Designing a nanobody against excisionase Xis

The target is the DNA-binding excisionase Xis from Actinomycetota.

Target sequence: MPGPRFLTLPDVADTLNVSLSQVKALVRSGELPGIKLGGRGVWRVEATELEAYIQRMYARTRESLHQGEEPR

Starting nanobody, numbered sequentially along the chain: EVQLQESGGGLVQAGGSLRLSCAASGSISNYLQRGWYRQAPGKQREVVAVIFGFGDTLYVDSVKGRFTISRDNAKNTVYLQMNSLKPEDTAVYYCNVESLLPSGRDEWGKGTLVTVSS

In silico complex, binder last:
């Protein structure tokens, strides 16, 4: 993946096109795994984790789009 | 919380086109995903098209190549361009926004009726 291996939370917000406060909520909840630099309050997100999160959202959405094709 | 209002529905002949709009009362940047759903009489509501905050789009197979979802972030508006309409596209069309978090609340519009006559 081109670009930095670790992203700041503002970088993540720009990538997802959502508010920074929502990115903070995603990281704190564990929905988007992050790491703290120095153990205190500076979050980073590995680029591969952001990609994995995006792929999970695609998978969830595709399941909804095909809901009527599967047995209940 | 954000309120959504659809417009652009109506009666159209098969093969025709309509453009639906969904205006939000405020910023939708707290929602990862925007979508159009439809509900035909006697059927369950189904997802038609989705656009993510990051711009990528997904469509149900029956509308691929005919419908286009788009957005204007400055206006907090989502659009659905519907071309080559068929009678089976007749439904009430709803827009929604979906929360980033599983515990978050989704928001729905009240719907706009699209009737495609043969």
């Amino acid at each position: 993946m081109p670009g930095p291996r670790f992203l700041t939370l503002p970088d993540v917000a720009d990538t997802l096109n959502v508010s920074l406060s929502q990115v903070k909520a995603l990281v704190r909840s564990g929905e988007l795994p992050g790491i703290k630099l120095g153990g205190r309050g500076v979050w980073r997100v590995e680029a591969t984790e952001l990609e994995a999160y995006i792929q999970r959202m695609y998978a969830r959405t595709r399941e909804s789009l095909h809901q009527g094709e599967e047995p209940r | 919380e954000v309120q959504l209002q659809e417009s652009g529905g109506g009666l159209v002949q098969a093969g025709g086109s309509l453009r639906l709009s969904c205006a939000a009362s405020g910023s939708i940047s707290n929602y990862l995903q925007r979508g159009w759903y439809r509900q035909a009489p006697g059927k369950q509501r189904e997802v038609v098209a989705v656009i993510f905050g990051f711009g990528d789009t997904l469509y149900v197979d029956s509308v691929k190549g005919r419908f286009t979802i788009s957005r204007d972030n400055a206006k907090n508006t989502v659009y659905l361009q519907m071309n080559s309409l068929k009678p089976e596209d007749t439904a009430v069309y709803y827009c929604n926004v979906e929360s980033l978090l599983p515990s978050g609340r989704d928001e729905w519009g009240k719907g706009t009726l699209v009737t495609v006559s043969s």

Every structure and outcome here is a computer prediction, and none has been confirmed by experiment.

With L58V in CDR2, is the nanobody predicted to hold the target as well as before? No, it holds on less well. Valine is shorter than leucine and branches closer to the backbone. Neither design has a reliably modelled binding position, so contacts cannot explain the drop. The starting design remains the reference, the best so far and the base for each new design.

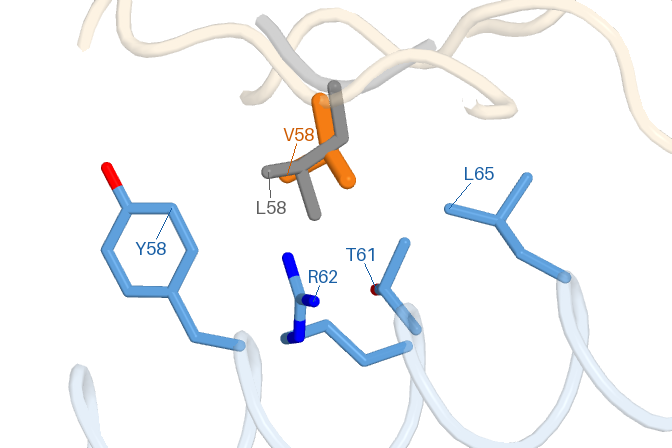
L58V near target Y58, T61, R62 and L65, with the old side chain gray, the new one orange and target residues blue. Dashes in these pictures mark polar contacts in a single prediction; the text counts only contacts that most of the models share.

What does F54Y/P102D do to predicted affinity? It lowers it. The pair adds a hydroxyl to a CDR2 ring and replaces a rigid CDR3 proline with an acid. The placement stays uncertain, and the effects of the two mutations cannot be separated.

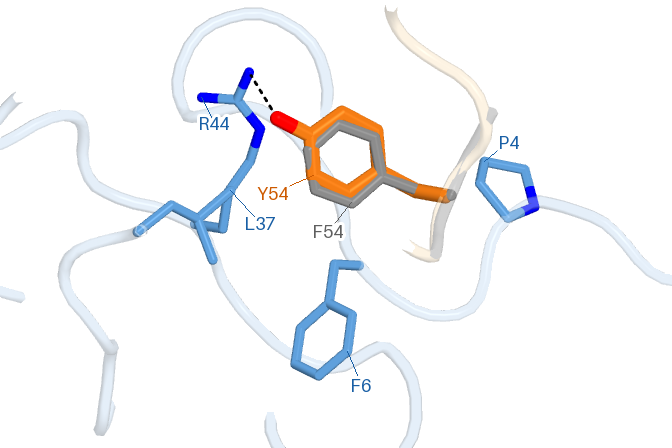
F54Y with target P4, F6, L37 and R44, the old binder laid onto the new pose.

Does F52M reduce the expected affinity? Yes, it does. A flexible chain replaces a flat aromatic ring in CDR2, but without a dependable model of either complex, no particular contact can be blamed.

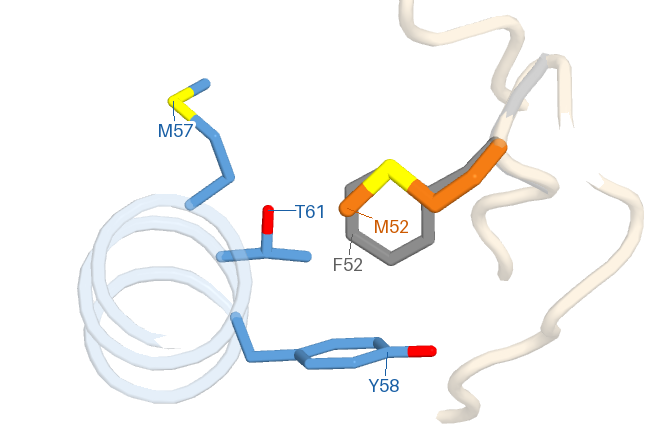
F52M beside target M57, Y58 and T61.

Does the S29D/L101Y variant keep the reference's predicted grip? No, its grip is weaker. It brings a negative charge to CDR1 and a larger, more polar side chain to CDR3. How it meets the target is still unresolved, as is the reason for the decline.

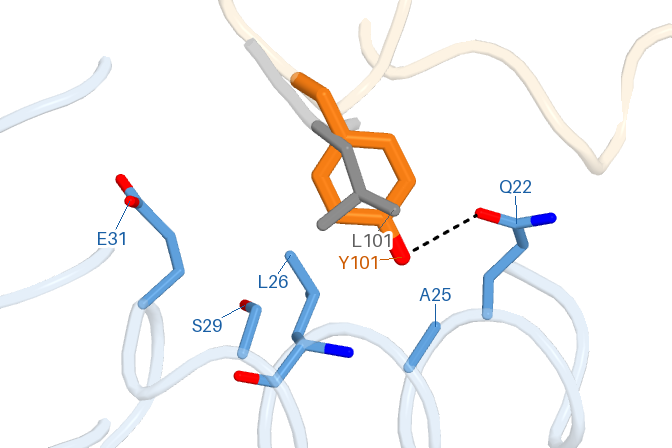
L101Y among target Q22, A25, L26, S29 and E31.

How does F52S affect computed affinity? It lowers it. Small, polar serine fares worse than phenylalanine, as methionine did. Together they suggest that this CDR2 ring is useful, although there are no trustworthy contacts to show why.

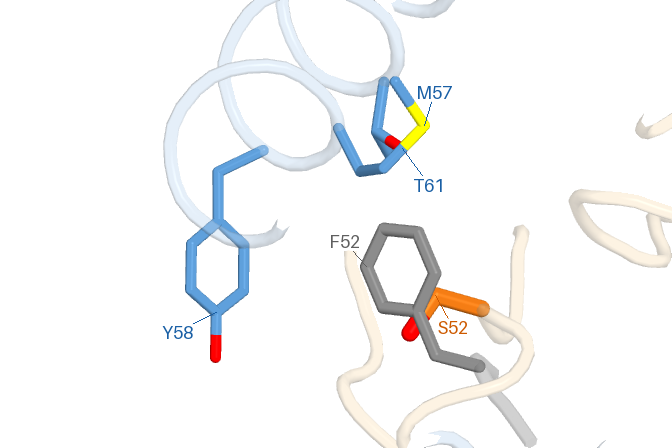
F52S beside target M57, Y58 and T61.

Does L58M reduce predicted affinity? No, it raises it. The nanobody now takes up a well-defined position, with its CDR2 methionine lying against T61, R62 and L65 on a target helix. Since valine did worse here, a longer, unbranched hydrophobic chain probably reaches this surface more easily. L58M becomes the reference.

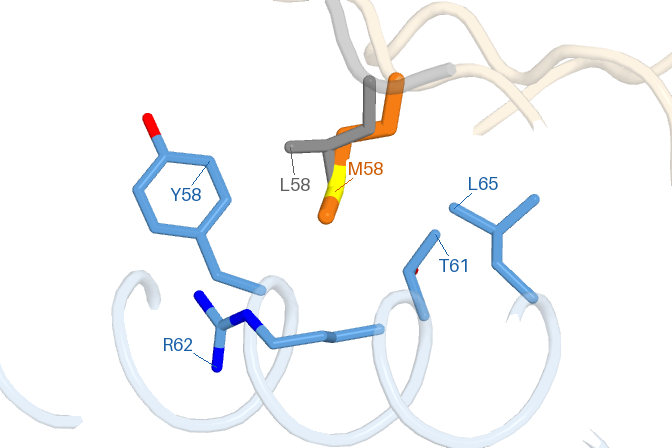
L58M with target Y58, T61, R62 and L65.

With F54Y/Y59R in CDR2, is the modelled hold as good as before? No, it is poorer. In the reference, binder F54 rests against target L16, I54 and Y58 and forms a backbone-to-backbone hydrogen bond with L16, while binder Y59 only grazes target L65. The variant has no reliable placement. A hydroxyl may be unwelcome in that hydrophobic patch, but the new arginine could equally be responsible.

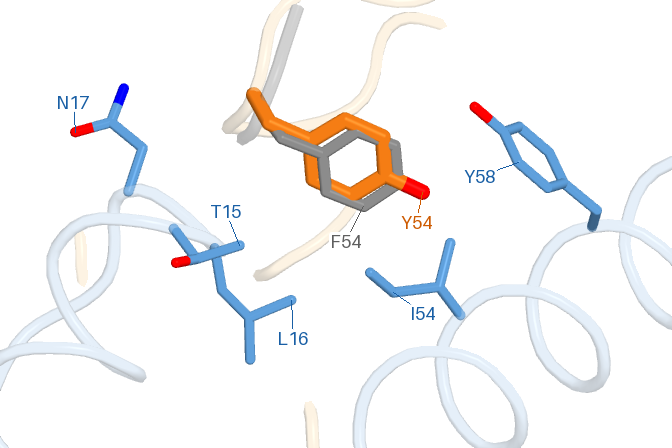
F54Y with target T15, L16, N17, I54 and Y58.

What does N30Y/V50L do to expected affinity? It lowers it sharply. Binder N30 in CDR1 hydrogen-bonds to target S19 and Q22, and binder V50 in CDR2 sits against target T61. Both replacements are larger, and the binding position becomes uncertain. Crowding at either site, or loss of the asparagine's polar contacts, could account for this.

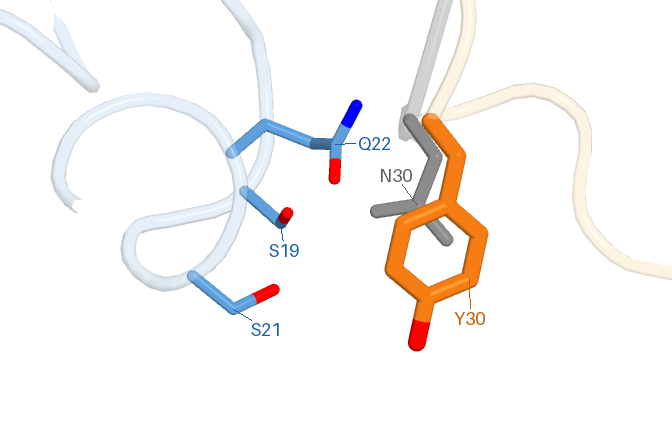
N30Y near target S19, S21 and Q22.

Does L32M/F54L reduce computed affinity? Yes, it reduces it. Binder L32 in CDR1 touches target Y53 and M57, close to the patch covered by binder F54 in CDR2. Both sites stay hydrophobic, yet the complex is no longer modelled with confidence. Shape seems to matter as well as greasiness, though either mutation could be the cause.

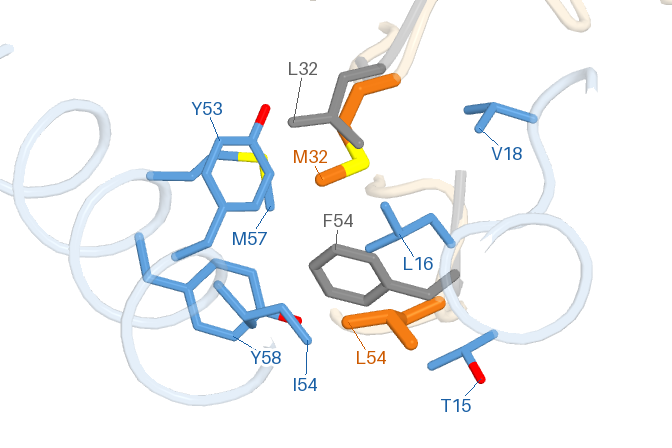
L32M/F54L with target T15, L16, V18, Y53, I54, M57 and Y58.

Is the D56W variant predicted to hold on as well as the reference? No, far less well. Binder D56 in CDR2 lies against target Y58 and hydrogen-bonds to it. With tryptophan there, the nanobody loses its defined position. The large indole may simply not fit beside that tyrosine.

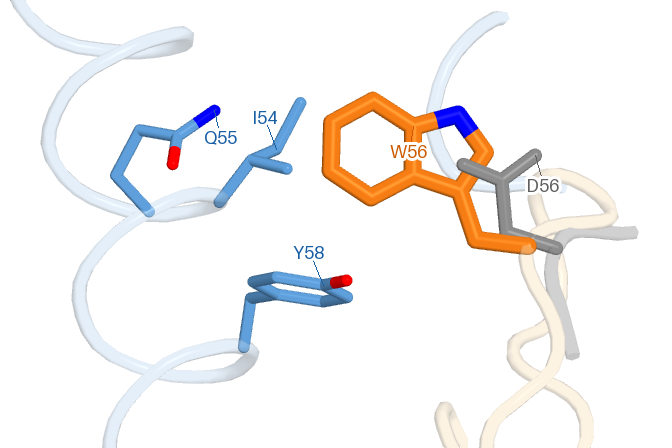
D56W near target I54, Q55 and Y58.

What happens to predicted affinity with G53S/D56P in CDR2? It rises greatly. Binder S53 keeps the backbone hydrogen bond that glycine made to target N17, nestles against that residue and adds a hydrogen bond to the backbone of target L16. Binder P56 gives up the hydrogen bond to target Y58 but still leans on it, and binder M58 loses touch with target R62. The aspartate's bond is evidently dispensable in this setting. Removing glycine and adding proline may both stiffen the loop, but neither is tested alone. Both join L58M in the reference.

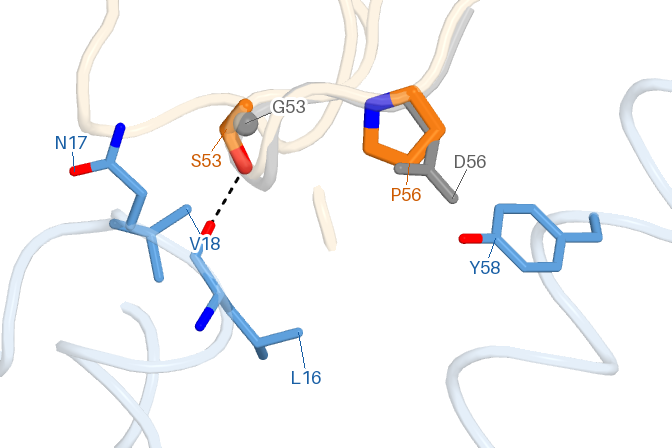
G53S/D56P with target L16, N17, V18 and Y58.

Does Q33Y/F52A reduce the expected affinity? Yes, severely. Binder Q33 in CDR1 hydrogen-bonds to target T61, and binder F52 in CDR2 spreads across target M57, Y58 and T61. The variant cannot be placed reliably. Alanine would leave much of that helix surface uncovered, consistent with the earlier F52 mutations, though the tyrosine may contribute too.

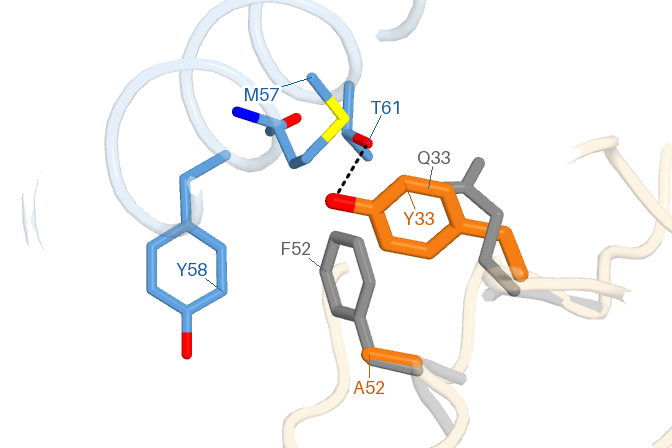
Q33Y/F52A with target M57, Y58 and T61.

Does Y31E in CDR1 leave the predicted hold as strong as before? No, it weakens it. Tyrosine and glutamate alike only brush target V18, so the differences lie elsewhere. Binder S29 and N30 lose their hydrogen bonds to target S19, while binder F54 gains contact with target M57 and binder M58 regains target R62. The tyrosine may help position CDR1, with the lost bonds outweighing the added packing.

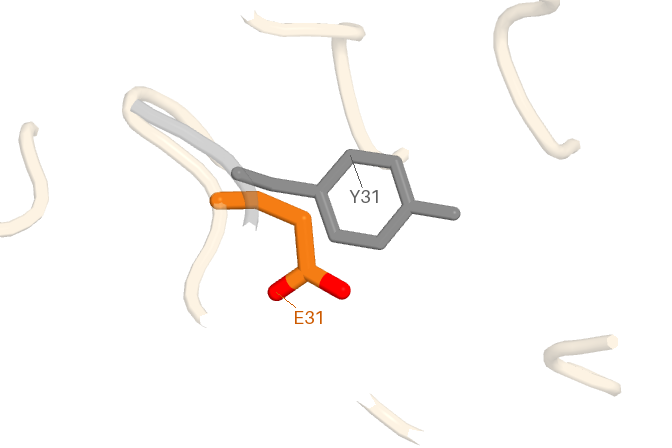
Y31E, with no target residue near enough to be drawn.

What does S29D/F54I do to modelled affinity? It lowers it steeply. In CDR1, binder S29 has a backbone-to-backbone hydrogen bond with target S19, whereas the aspartate just skims target N17, V18 and S19. In CDR2, the isoleucine still meets target L16 and Y58 but no longer reaches target I54. Binder M58 recovers target R62, but that apparently does not make up for the lost bond and reduced coverage.

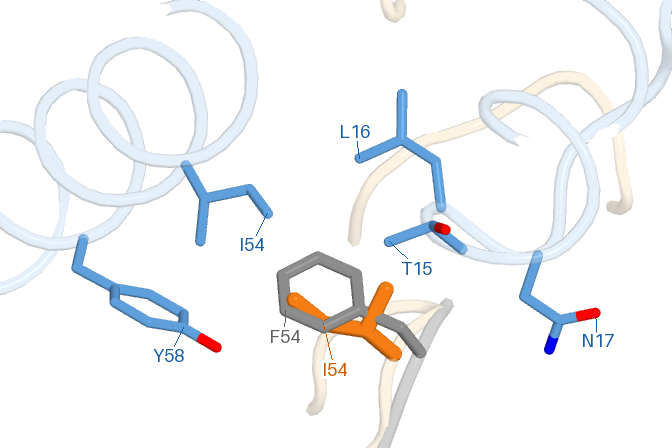
F54I with target T15, L16, N17, I54 and Y58.

Does S29V/L32F in CDR1 reduce predicted affinity? Yes, it does. The valine preserves the backbone bond to target S19, and the phenylalanine touches target Y53 and M57 just as leucine did. However, binder F52 loses contact with target M57. The bigger neighbor may displace it, but this small change in contacts explains the result only tentatively.

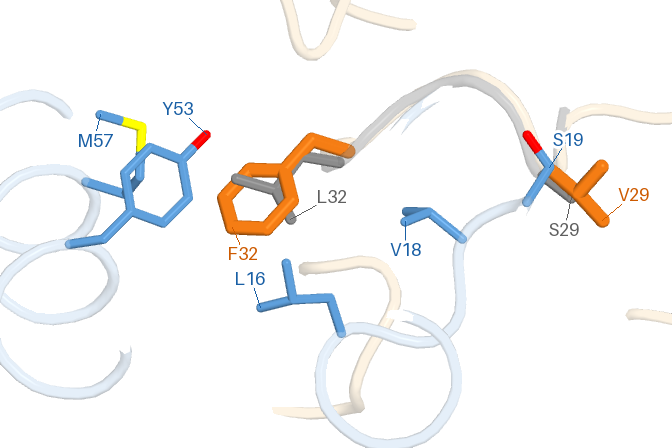
S29V/L32F with target L16, V18, S19, Y53 and M57.

With F52G/F54W in CDR2, is the nanobody expected to hold on as well as before? No, its hold is much weaker. One mutation removes the ring covering target M57, Y58 and T61, and the other enlarges the ring against target L16, I54 and Y58. No dependable binding position survives. Losing F52 is a plausible cause, given its history, but this design cannot tell us what the tryptophan does alone.

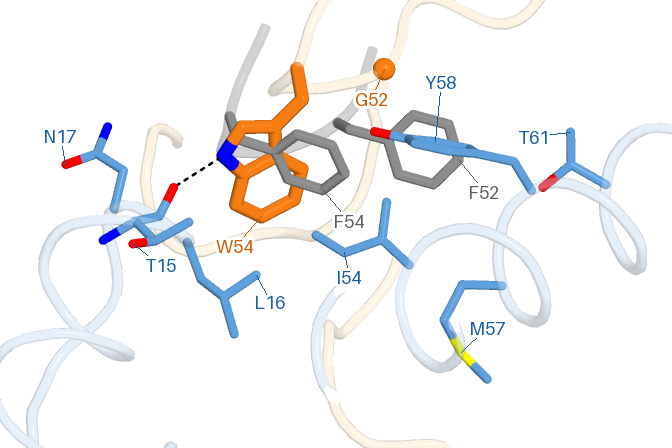
F52G/F54W with target T15, L16, N17, I54, M57, Y58 and T61.

How does F52N/L100G change computed affinity? It lowers it greatly. Besides making CDR2 position 52 small and polar, the pair removes the CDR3 leucine that sits against target V18, Q22 and L26. Hydrophobic cover is stripped from two separate places, which probably explains why the placement becomes uncertain.

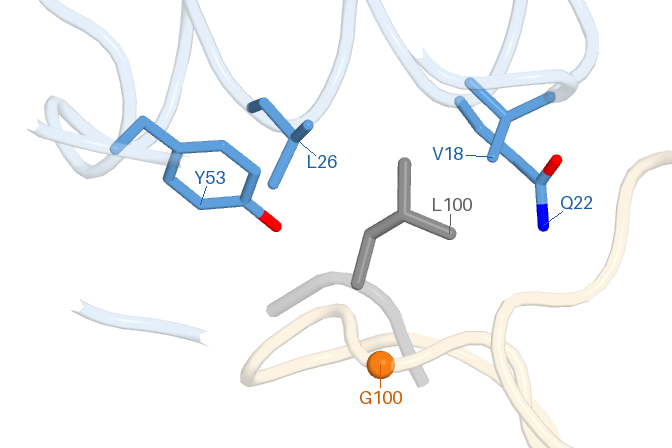
L100G near target V18, Q22, L26 and Y53.

Does F54W/P102A reduce predicted affinity? No, it raises it. Binder W54 in CDR2 keeps target L16, I54 and Y58, extends to M57 and hydrogen-bonds to Y58. In CDR3, proline's packing against target E31 gives way to a backbone hydrogen bond from alanine, which has the amide hydrogen that proline lacks. Binder L32 loses contact with target Y53. Either mutation may supply the gain, but tryptophan is accommodated here with F52 intact, which points toward F52G as the trouble in its earlier pairing. Both mutations enter the reference.

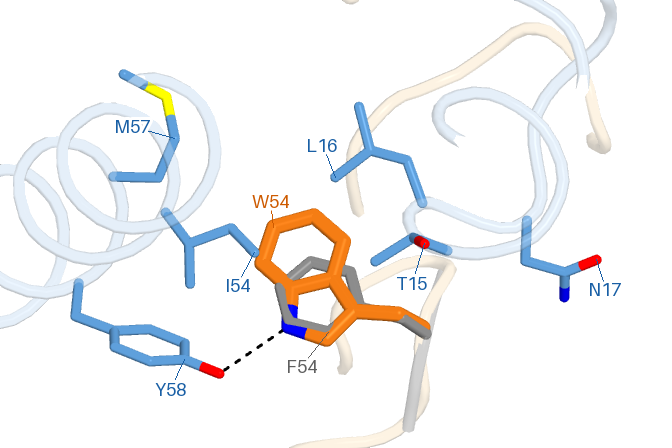
F54W with target T15, L16, N17, I54, M57 and Y58.

Does the F52N/S53V variant match the reference's predicted hold? No, it falls far short. In CDR2, asparagine replaces the ring on target M57, Y58 and T61, and valine lacks the hydroxyl that serine offers to the backbone of target L16. The complex loses its clear arrangement, and either change could be enough.

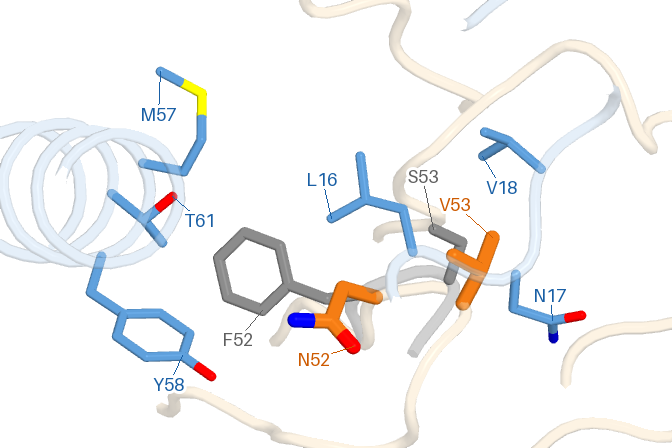
F52N/S53V with target L16, N17, V18, M57, Y58 and T61, the variant laid onto the earlier design's pose.

The best design overall carries G53S/F54W/D56P/L58M/P102A. It is predicted to bind far better than the start, with a confidently modelled interface.

Final sequence: EVQLQESGGGLVQAGGSLRLSCAASGSISNYLQRGWYRQAPGKQREVVAVIFSWGPTMYVDSVKGRFTISRDNAKNTVYLQMNSLKPEDTAVYYCNVESLLASGRDEWGKGTLVTVSS

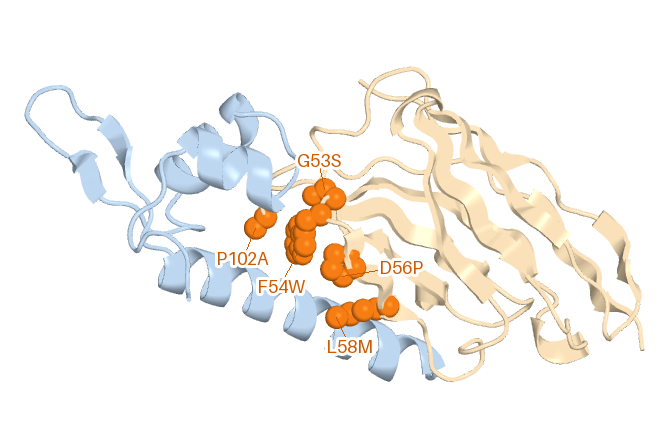
The final complex, with the target pale blue, the binder pale orange and side chains that differ from the start as orange spheres.

The predictions favor a binder whose CDR2 covers the target helix from I54 to L65 with well-fitted hydrophobic side chains. That means phenylalanine at binder position 52 over target M57, Y58 and T61, a large aromatic such as tryptophan at 54 reaching target L16 and I54, compact proline at 56 against target Y58, and flexible methionine at 58 extending to target R62 and L65. Binder L32 and V50 add to this cover, while binder L100 and L101 meet a second patch formed by target V18, Q22, A25 and L26.

Around that core, the favored design uses modest polar groups: binder S53 for target L16 and N17, binder N30 for target S19, binder Q33 for target T61, and the backbone of binder A102 for target E31. Several of these preferences rest on paired mutations and are correspondingly less certain.

The predictions argue most consistently against replacing binder F52, since every design that does so fares worse. They also disfavor valine at binder position 58, tryptophan at 56 and glutamate at 31. With the doubt that attends paired mutations, they discourage smaller aliphatic side chains at binder position 54, extra bulk at 30, 32 or 50, and removing the leucine at 100.